# Side-chain substitutions in a minibinder against a Lentzea ester cyclase

The surface covered by this binder, on an ester cyclase from Lentzea, is largely helical. It presents alanine, leucine and isoleucine side chains, bordered by polar residues and a loop bearing a lysine and an aspartate.

Target sequence: MTESKALRALREAIVLEHMDCQNDFDFDTSLNTFPHPRYEIMASGQVLDGVDEVRAYWQRTRATFPDQRNKVIEVHHADDAVVVEFELSGTHLGSLLGEQPTNKTFKVRMVGFFIFEKDVLVCERVYGDTTTVMQQLGLLNAPDEYAGPY

Starting sequence of the 72-residue minibinder: SLPDFSKWDFDNMDDVYAFVAILFGLKKAALAALPPEQKKEIARTIELVSGKYESPYVRQKLKDIYDFIKAN

Modelled complex:
């Protein structure tokens, strides 16, 4: 067995605990999976650095979507990352960007890159589909067909 | 059943990483139910390898497992 197989198993265990604690709103345990929390949110270009910024972000998202949950679909391994395909869901029950809650639900596929240095989790980089979320919440019109760029 | 960790080579980082990955997969009830001799061996192994992990999270979780085994 190569070092990478055993290291992959350890990294995956860390990542799955991080994500599972999020579903229980145990942000302290989730934050403790990082020595220094860092989130890169690709949908907005935000970088959240350190405990205070990451916790505040999670608190804001749960104020808007109090039932937000993640569901792991598939896990992939790269040399320095655990890559997770997951489903994110929630109900729009709080204020969002000045908009009143719509009481509508969303469910979208997301990808998280959990960047490691050996057994140390150093960054979570998240890709999401904000357009589909906004369409599902009724805050953006859904076109009849996708126009690209793909 | 758990591997016989006394036969592992903890100068090999692959064995170091595999050890903690196996322990993290065990629930508290399963840890408490282990035979006393296995609990002693796991505790000694944690003492041997705890400094080999760079992650403070991994080190703390191993300490929590160690304390739990010692109390149960």

All structures and binding effects were computed from modelled interfaces, not measured. Each step was made on the best design so far and compared with it.

## Step 1. Y17F

Y17, in binder helix 1, lay against target A6, L7, L10 and D119. Predicted binding for the Y17F variant was far weaker than for the starting design. The variant could not be placed reliably on the target, so its contacts offered no explanation. Phenylalanine lacks only the hydroxyl of tyrosine, which suggested that this group mattered. Y17 was retained.

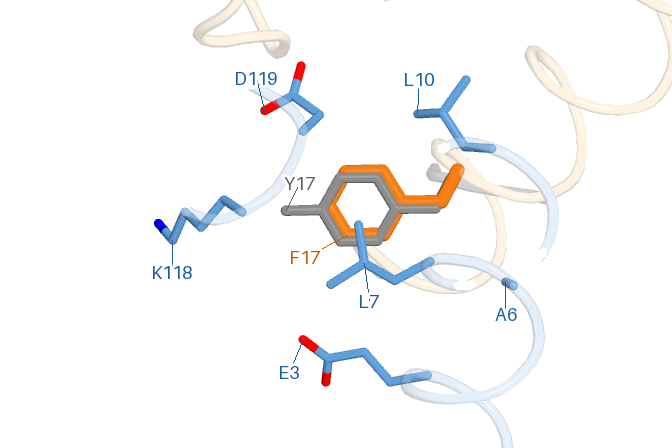
Y17F near target A6, L7, L10 and D119, with the old side chain gray, the new one orange and target residues blue. Each close-up shows one of several predicted models, with close polar atoms joined by dashes; the text counts only contacts that most of the models share.

## Step 2. Y57F

Y57, in binder helix 4, touched target I14, N32 and T33 and formed a hydrogen bond with target E17. Following Y57F, the complex showed improved predicted binding, and the substitution was carried forward. The ring kept the same neighbours and now rested against E17 without a hydrogen bond. That bond may not have repaid the cost of stripping water from the hydroxyl.

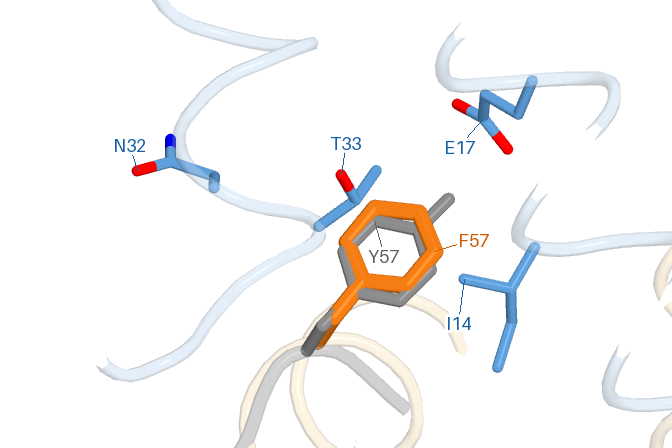
Y57F with target I14, E17, N32 and T33.

## Step 3. K61N

K61, in binder helix 4, formed a salt bridge with target E17. When K61N was applied, binding was expected to weaken greatly, and the variant was dropped. Asparagine made no lasting contact with the target. The lost bridge need not have been the cause, since asparagine is also a poor helix former and may have unsettled helix 4.

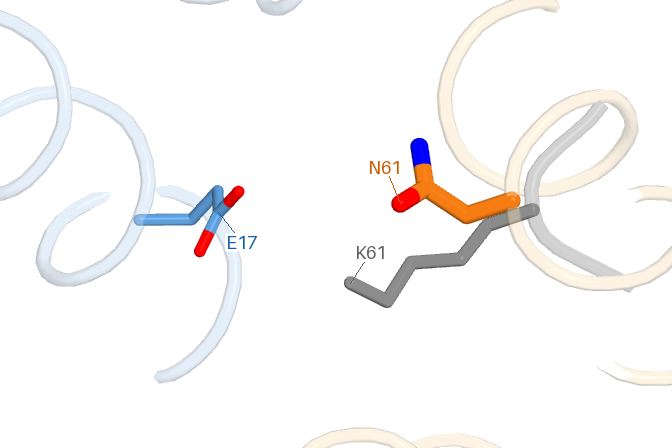
K61N with target E17.

## Step 4. Y17D

Aspartate replaced the binder tyrosine that met target A6, L7, L10 and D119. The computed change in binding was a large decrease, so Y17 stayed. Aspartate reached only A6 and L7. Binder Y53 gained contact with target D119, but binder E54 lost its salt bridge to target K118. A short, charged side chain probably covered this mostly nonpolar patch poorly.

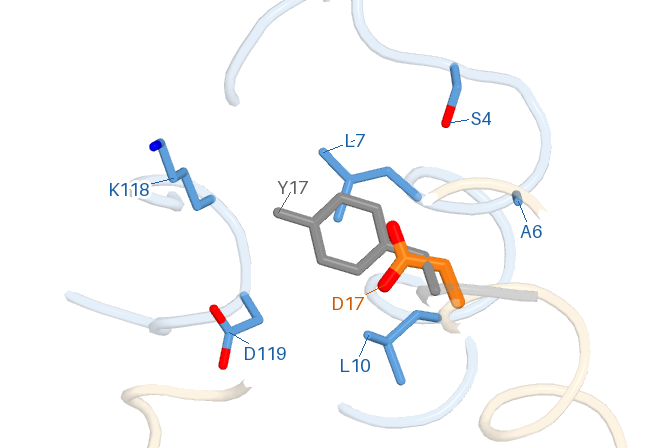
Y17D with target A6, L7, L10, K118 and D119.

## Step 5. F57L+V58R

In binder helix 4, F57 contacted target I14, E17, N32 and T33, while V58 contacted target L10 and I14. The paired substitutions seemed to hurt modelled binding severely and were discarded.

Leucine touched only target P35, and arginine formed a salt bridge and a backbone hydrogen bond with target D119. Binder Y53 also bonded to D119, but binder E54 and S55 lost their backbone hydrogen bonds to it, and the bridge to target K118 disappeared. The new polar contacts apparently could not replace the original arrangement, although neither substitution could be blamed alone.

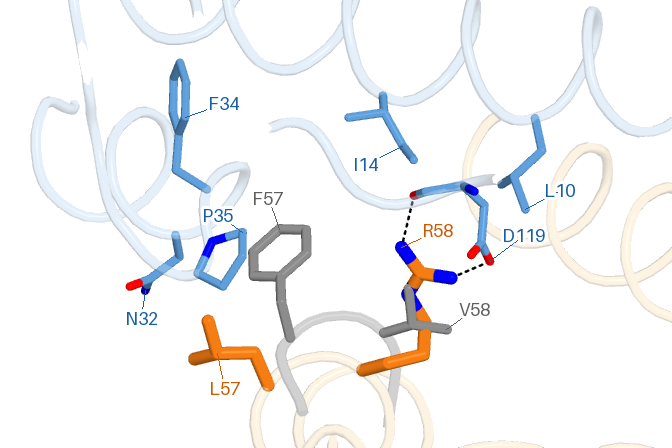
F57L+V58R, with the old binder superimposed on the new pose, near target L10, I14, N32, P35 and D119.

## Step 6. Y17M

Flexible, nonpolar methionine took the place of binder Y17 beside target A6, L7, L10 and D119. Predicted binding deteriorated sharply, and the tyrosine was kept. No dependable bound arrangement emerged from which to read contacts, but the result implied that hydrophobicity alone was insufficient here.

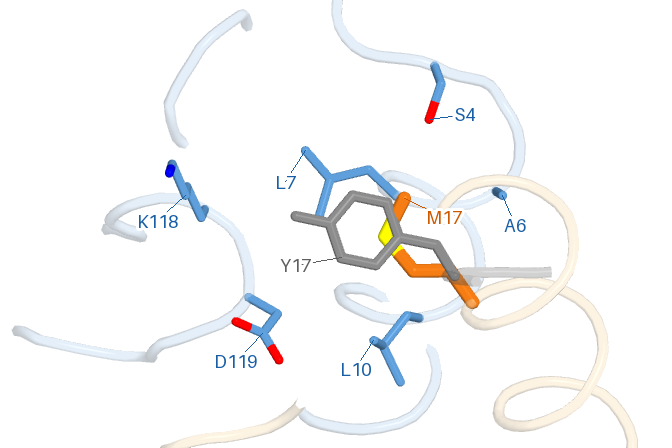
Y17M with target A6, L7, L10 and D119.

## Step 7. A21I

A21, in binder helix 1, sat against target A9 and L10. Predicted binding for the A21I variant seemed about level with the best design so far, which remained in place. Isoleucine touched the same residues, so its extra bulk apparently added little. The salt bridge from binder K61 to target E17 was lost without evident cost.

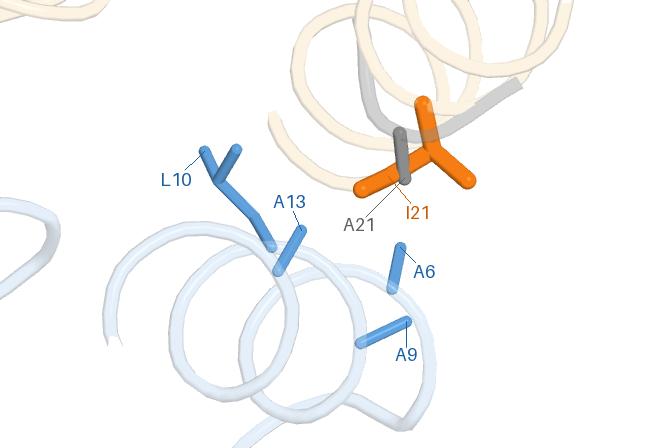
A21I with target A6, A9, L10 and A13.

## Step 8. A43R+K61Y

A43, in binder helix 3, had no persistent partner on the target, whereas binder K61 paired with target E17. Following A43R+K61Y, the complex showed improved computed binding, and both substitutions were carried forward.

Neither new side chain touched the target consistently, so the contacts did not explain the gain, and neither substitution could be credited separately. The salt bridge was evidently dispensable in this combination. Tyrosine may have supported helix 4 better than asparagine had.

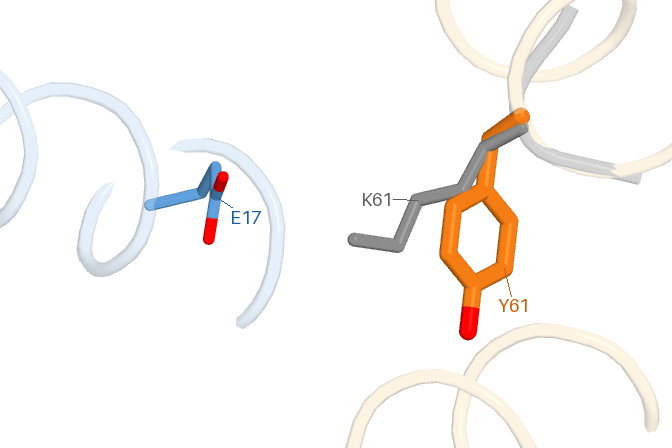
K61Y with target E17.

## Step 9. A21R

Arginine replaced binder A21, the small neighbour of target A9 and L10. With A21R applied, binding was expected to persist essentially unchanged, and the substitution was not adopted. Arginine touched only A9, and binder Y53 also lost contact with L10. Position 21 probably lay near the rim of the interface, where a long side chain could extend into solvent.

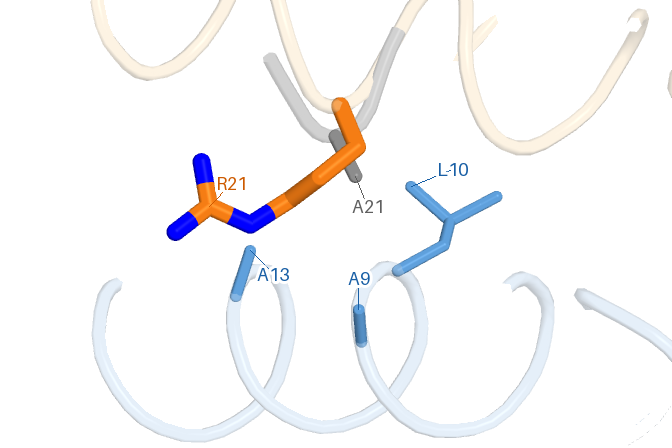
A21R with target A9, L10 and A13.

## Step 10. V58W

Binder V58, in helix 4, rested against target I14. The predicted change in binding for V58W was a large decrease, and valine was retained.

Tryptophan reached target I14 and D119. Binder F24 moved from target L10 to I14 and E17, binder Y53 exchanged L10 for a hydrogen bond to D119, and binder E54 lost its bridge to target K118. The bulky indole probably displaced the binder from its former seat.

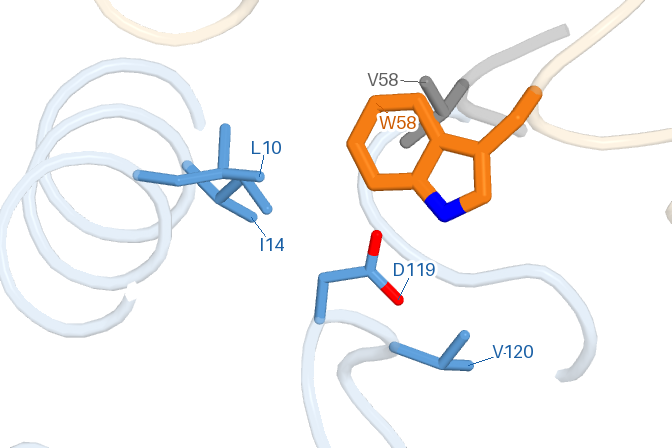
V58W, with the old binder superimposed on the new pose, near target L10, I14, D119 and V120.

## Step 11. A18F+Y53R

A18, in binder helix 1, only grazed target A6, while Y53, in a binder loop, lay against target L10. Together the substitutions seemed to hurt predicted binding, and neither was kept.

Phenylalanine contacted target K5, A6 and A9, but arginine found no regular partner. Binder F24 gained target I14 and E17, and binder K27 formed a salt bridge with that glutamate. Binder E54, however, lost its links to target K118 and D119. Loosening of the loop may have outweighed the added contacts, though the two substitutions were not separated.

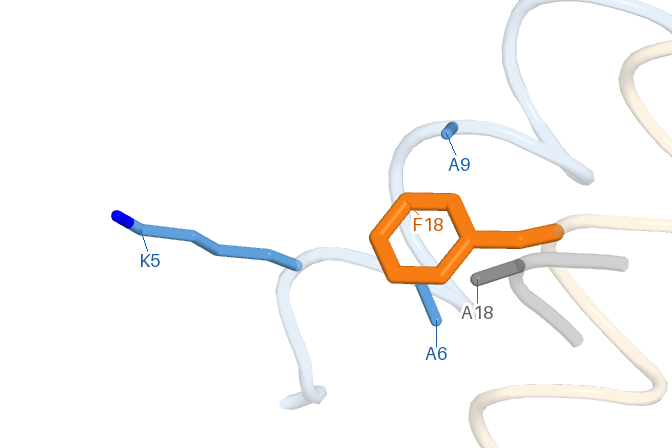
A18F with target K5, A6 and A9.

## Step 12. F57N

The ring of binder F57 covered target I14, N32 and T33. After F57N, modelled binding deteriorated greatly, so phenylalanine stayed. Asparagine kept N32 and T33 but lost I14, suggesting that this position needed to reach the hydrophobic isoleucine as well as its polar neighbours.

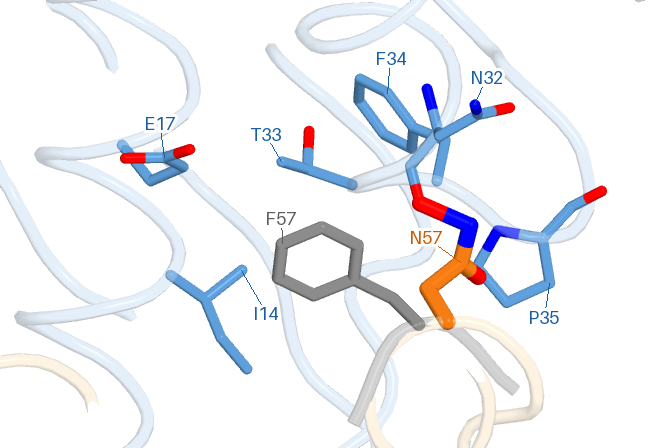
F57N with target I14, E17, N32 and T33.

## Step 13. E54D

Binder loop residue E54 formed a salt bridge with target K118 and a backbone hydrogen bond with target D119, whose like charge lay close by. Predicted binding for the E54D variant seemed comparable to the best design so far, and E54 remained. Aspartate preserved all these relationships, so the exact length of the acidic side chain appeared unimportant.

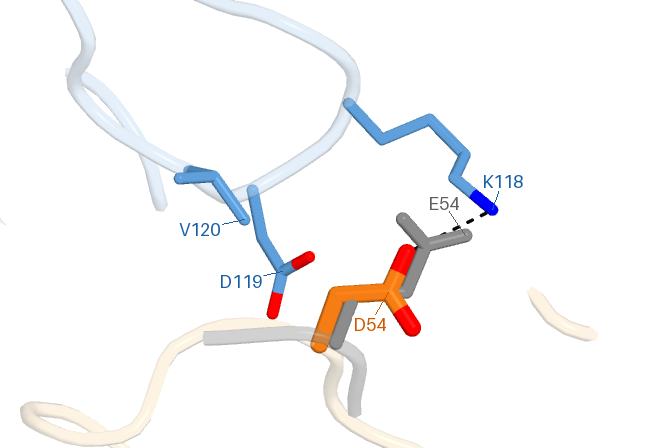
E54D with target K118, D119 and V120.

## Step 14. V20A

V20, in binder helix 1, touched target L10. Following V20A, the complex showed improved predicted binding, and the substitution was carried forward. Alanine still touched L10, so no new partner accounted for the gain. It may have eased crowding around the leucine or stabilized the helix, since helices generally favor alanine over β-branched valine.

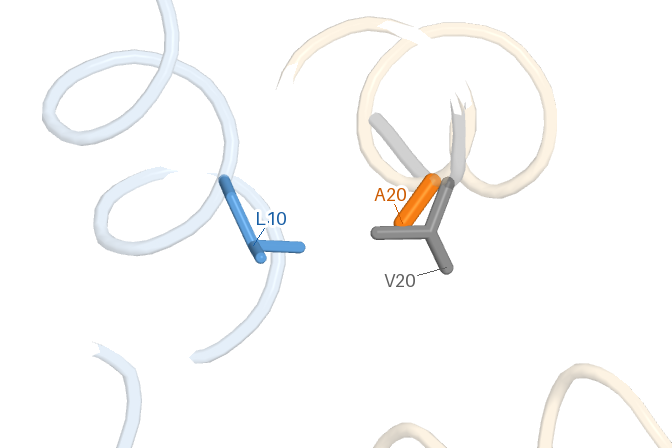
V20A with target L10.

## Step 15. Y17K+F57S

Binder Y17 met target A6, L7, L10 and D119, and binder F57 met target I14, E17, N32 and T33. When both substitutions were applied, binding was expected to weaken greatly, and the pair was rejected.

Lysine kept the helical contacts but lost D119. Serine hydrogen-bonded to the backbone of target N32 and F34 and lay against T33, F34 and P35. Binder D14 and F24 gained contacts, while binder V58 lost target L10. The result was consistent with a need for both rings, although it did not apportion the loss.

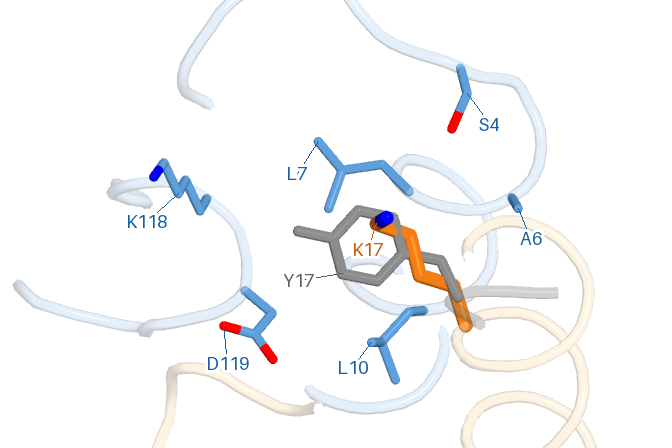
Y17K with target A6, L7, L10 and D119.

## Step 16. F24M+Y53R

F24, in binder helix 1, contacted target L10 and A13, and binder Y53 also touched L10. The computed change in binding for the pair was a decrease, and it was set aside.

Methionine met target A13 and I14, while arginine merely brushed target D119, leaving neither on L10. Binder D14 and Y61 gained contacts, but binder E54 again lost target K118 and D119. This recurrence pointed to Y53R as the source of the loop disturbance, although it was never tested alone.

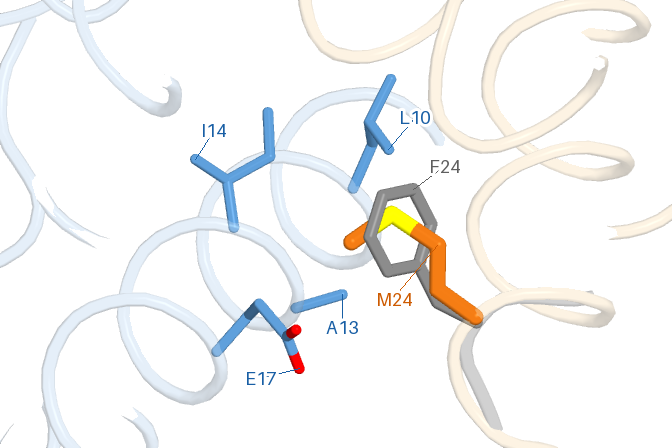
F24M with target L10, A13, I14 and E17.

## Step 17. F24V

Valine replaced the binder F24 ring that lay over target L10 and A13. The substitution seemed to matter little for predicted binding and was not adopted. Valine kept only A13. Binder Y61 took over from F57 in touching target E17, and binder D14 reached target A6. These adjustments may have offset the smaller side chain.

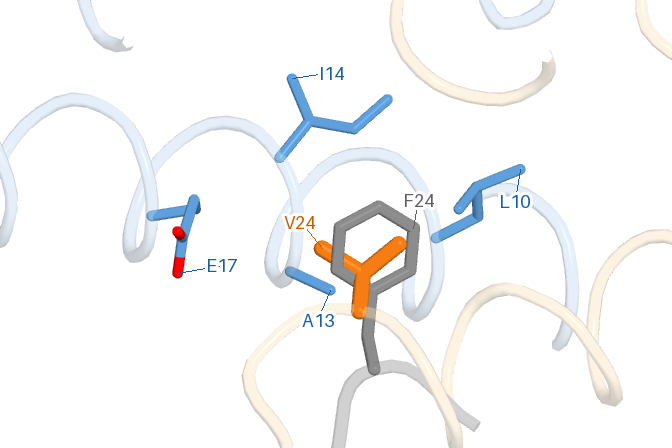
F24V with target L10, A13, I14 and E17.

## The resulting design and the target's preferences

The best design overall carried V20A+A43R+Y57F+K61Y. It was predicted to bind far better than the starting design, and its interface was modelled with confidence.

Final sequence: SLPDFSKWDFDNMDDVYAFAAILFGLKKAALAALPPEQKKEIRRTIELVSGKYESPFVRQYLKDIYDFIKAN

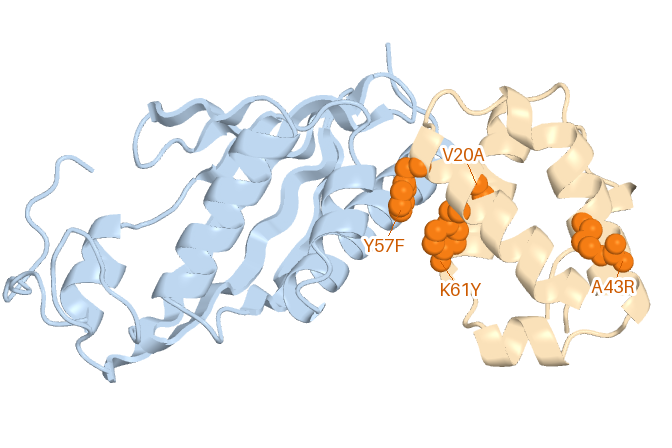
The whole final complex, with the target pale blue, the binder pale orange and side chains that differ from the start as orange spheres.

The predictions favored two aromatic anchors on the binder. Tyrosine at position 17 spanned target A6, L7, L10 and D119, and even phenylalanine was a poor replacement. Position 57 did best with phenylalanine, which covered target I14, E17, N32 and T33. Around target L10, modest side chains were preferred: alanine over valine at binder position 20, and valine over tryptophan at 58.

The favored binder loop kept Y53 against target L10, an acidic residue at 54 paired with target K118, and backbone hydrogen bonds from positions 54 and 55 to target D119. Binder positions 21 and 24 were more permissive. Position 61 accepted tyrosine, alongside A43R, without a salt bridge, but asparagine there was strongly disfavored. Above all, the predictions argued against removing either anchor, or adding bulk or charge that gained new contacts while disturbing the loop's hold on target K118 and D119.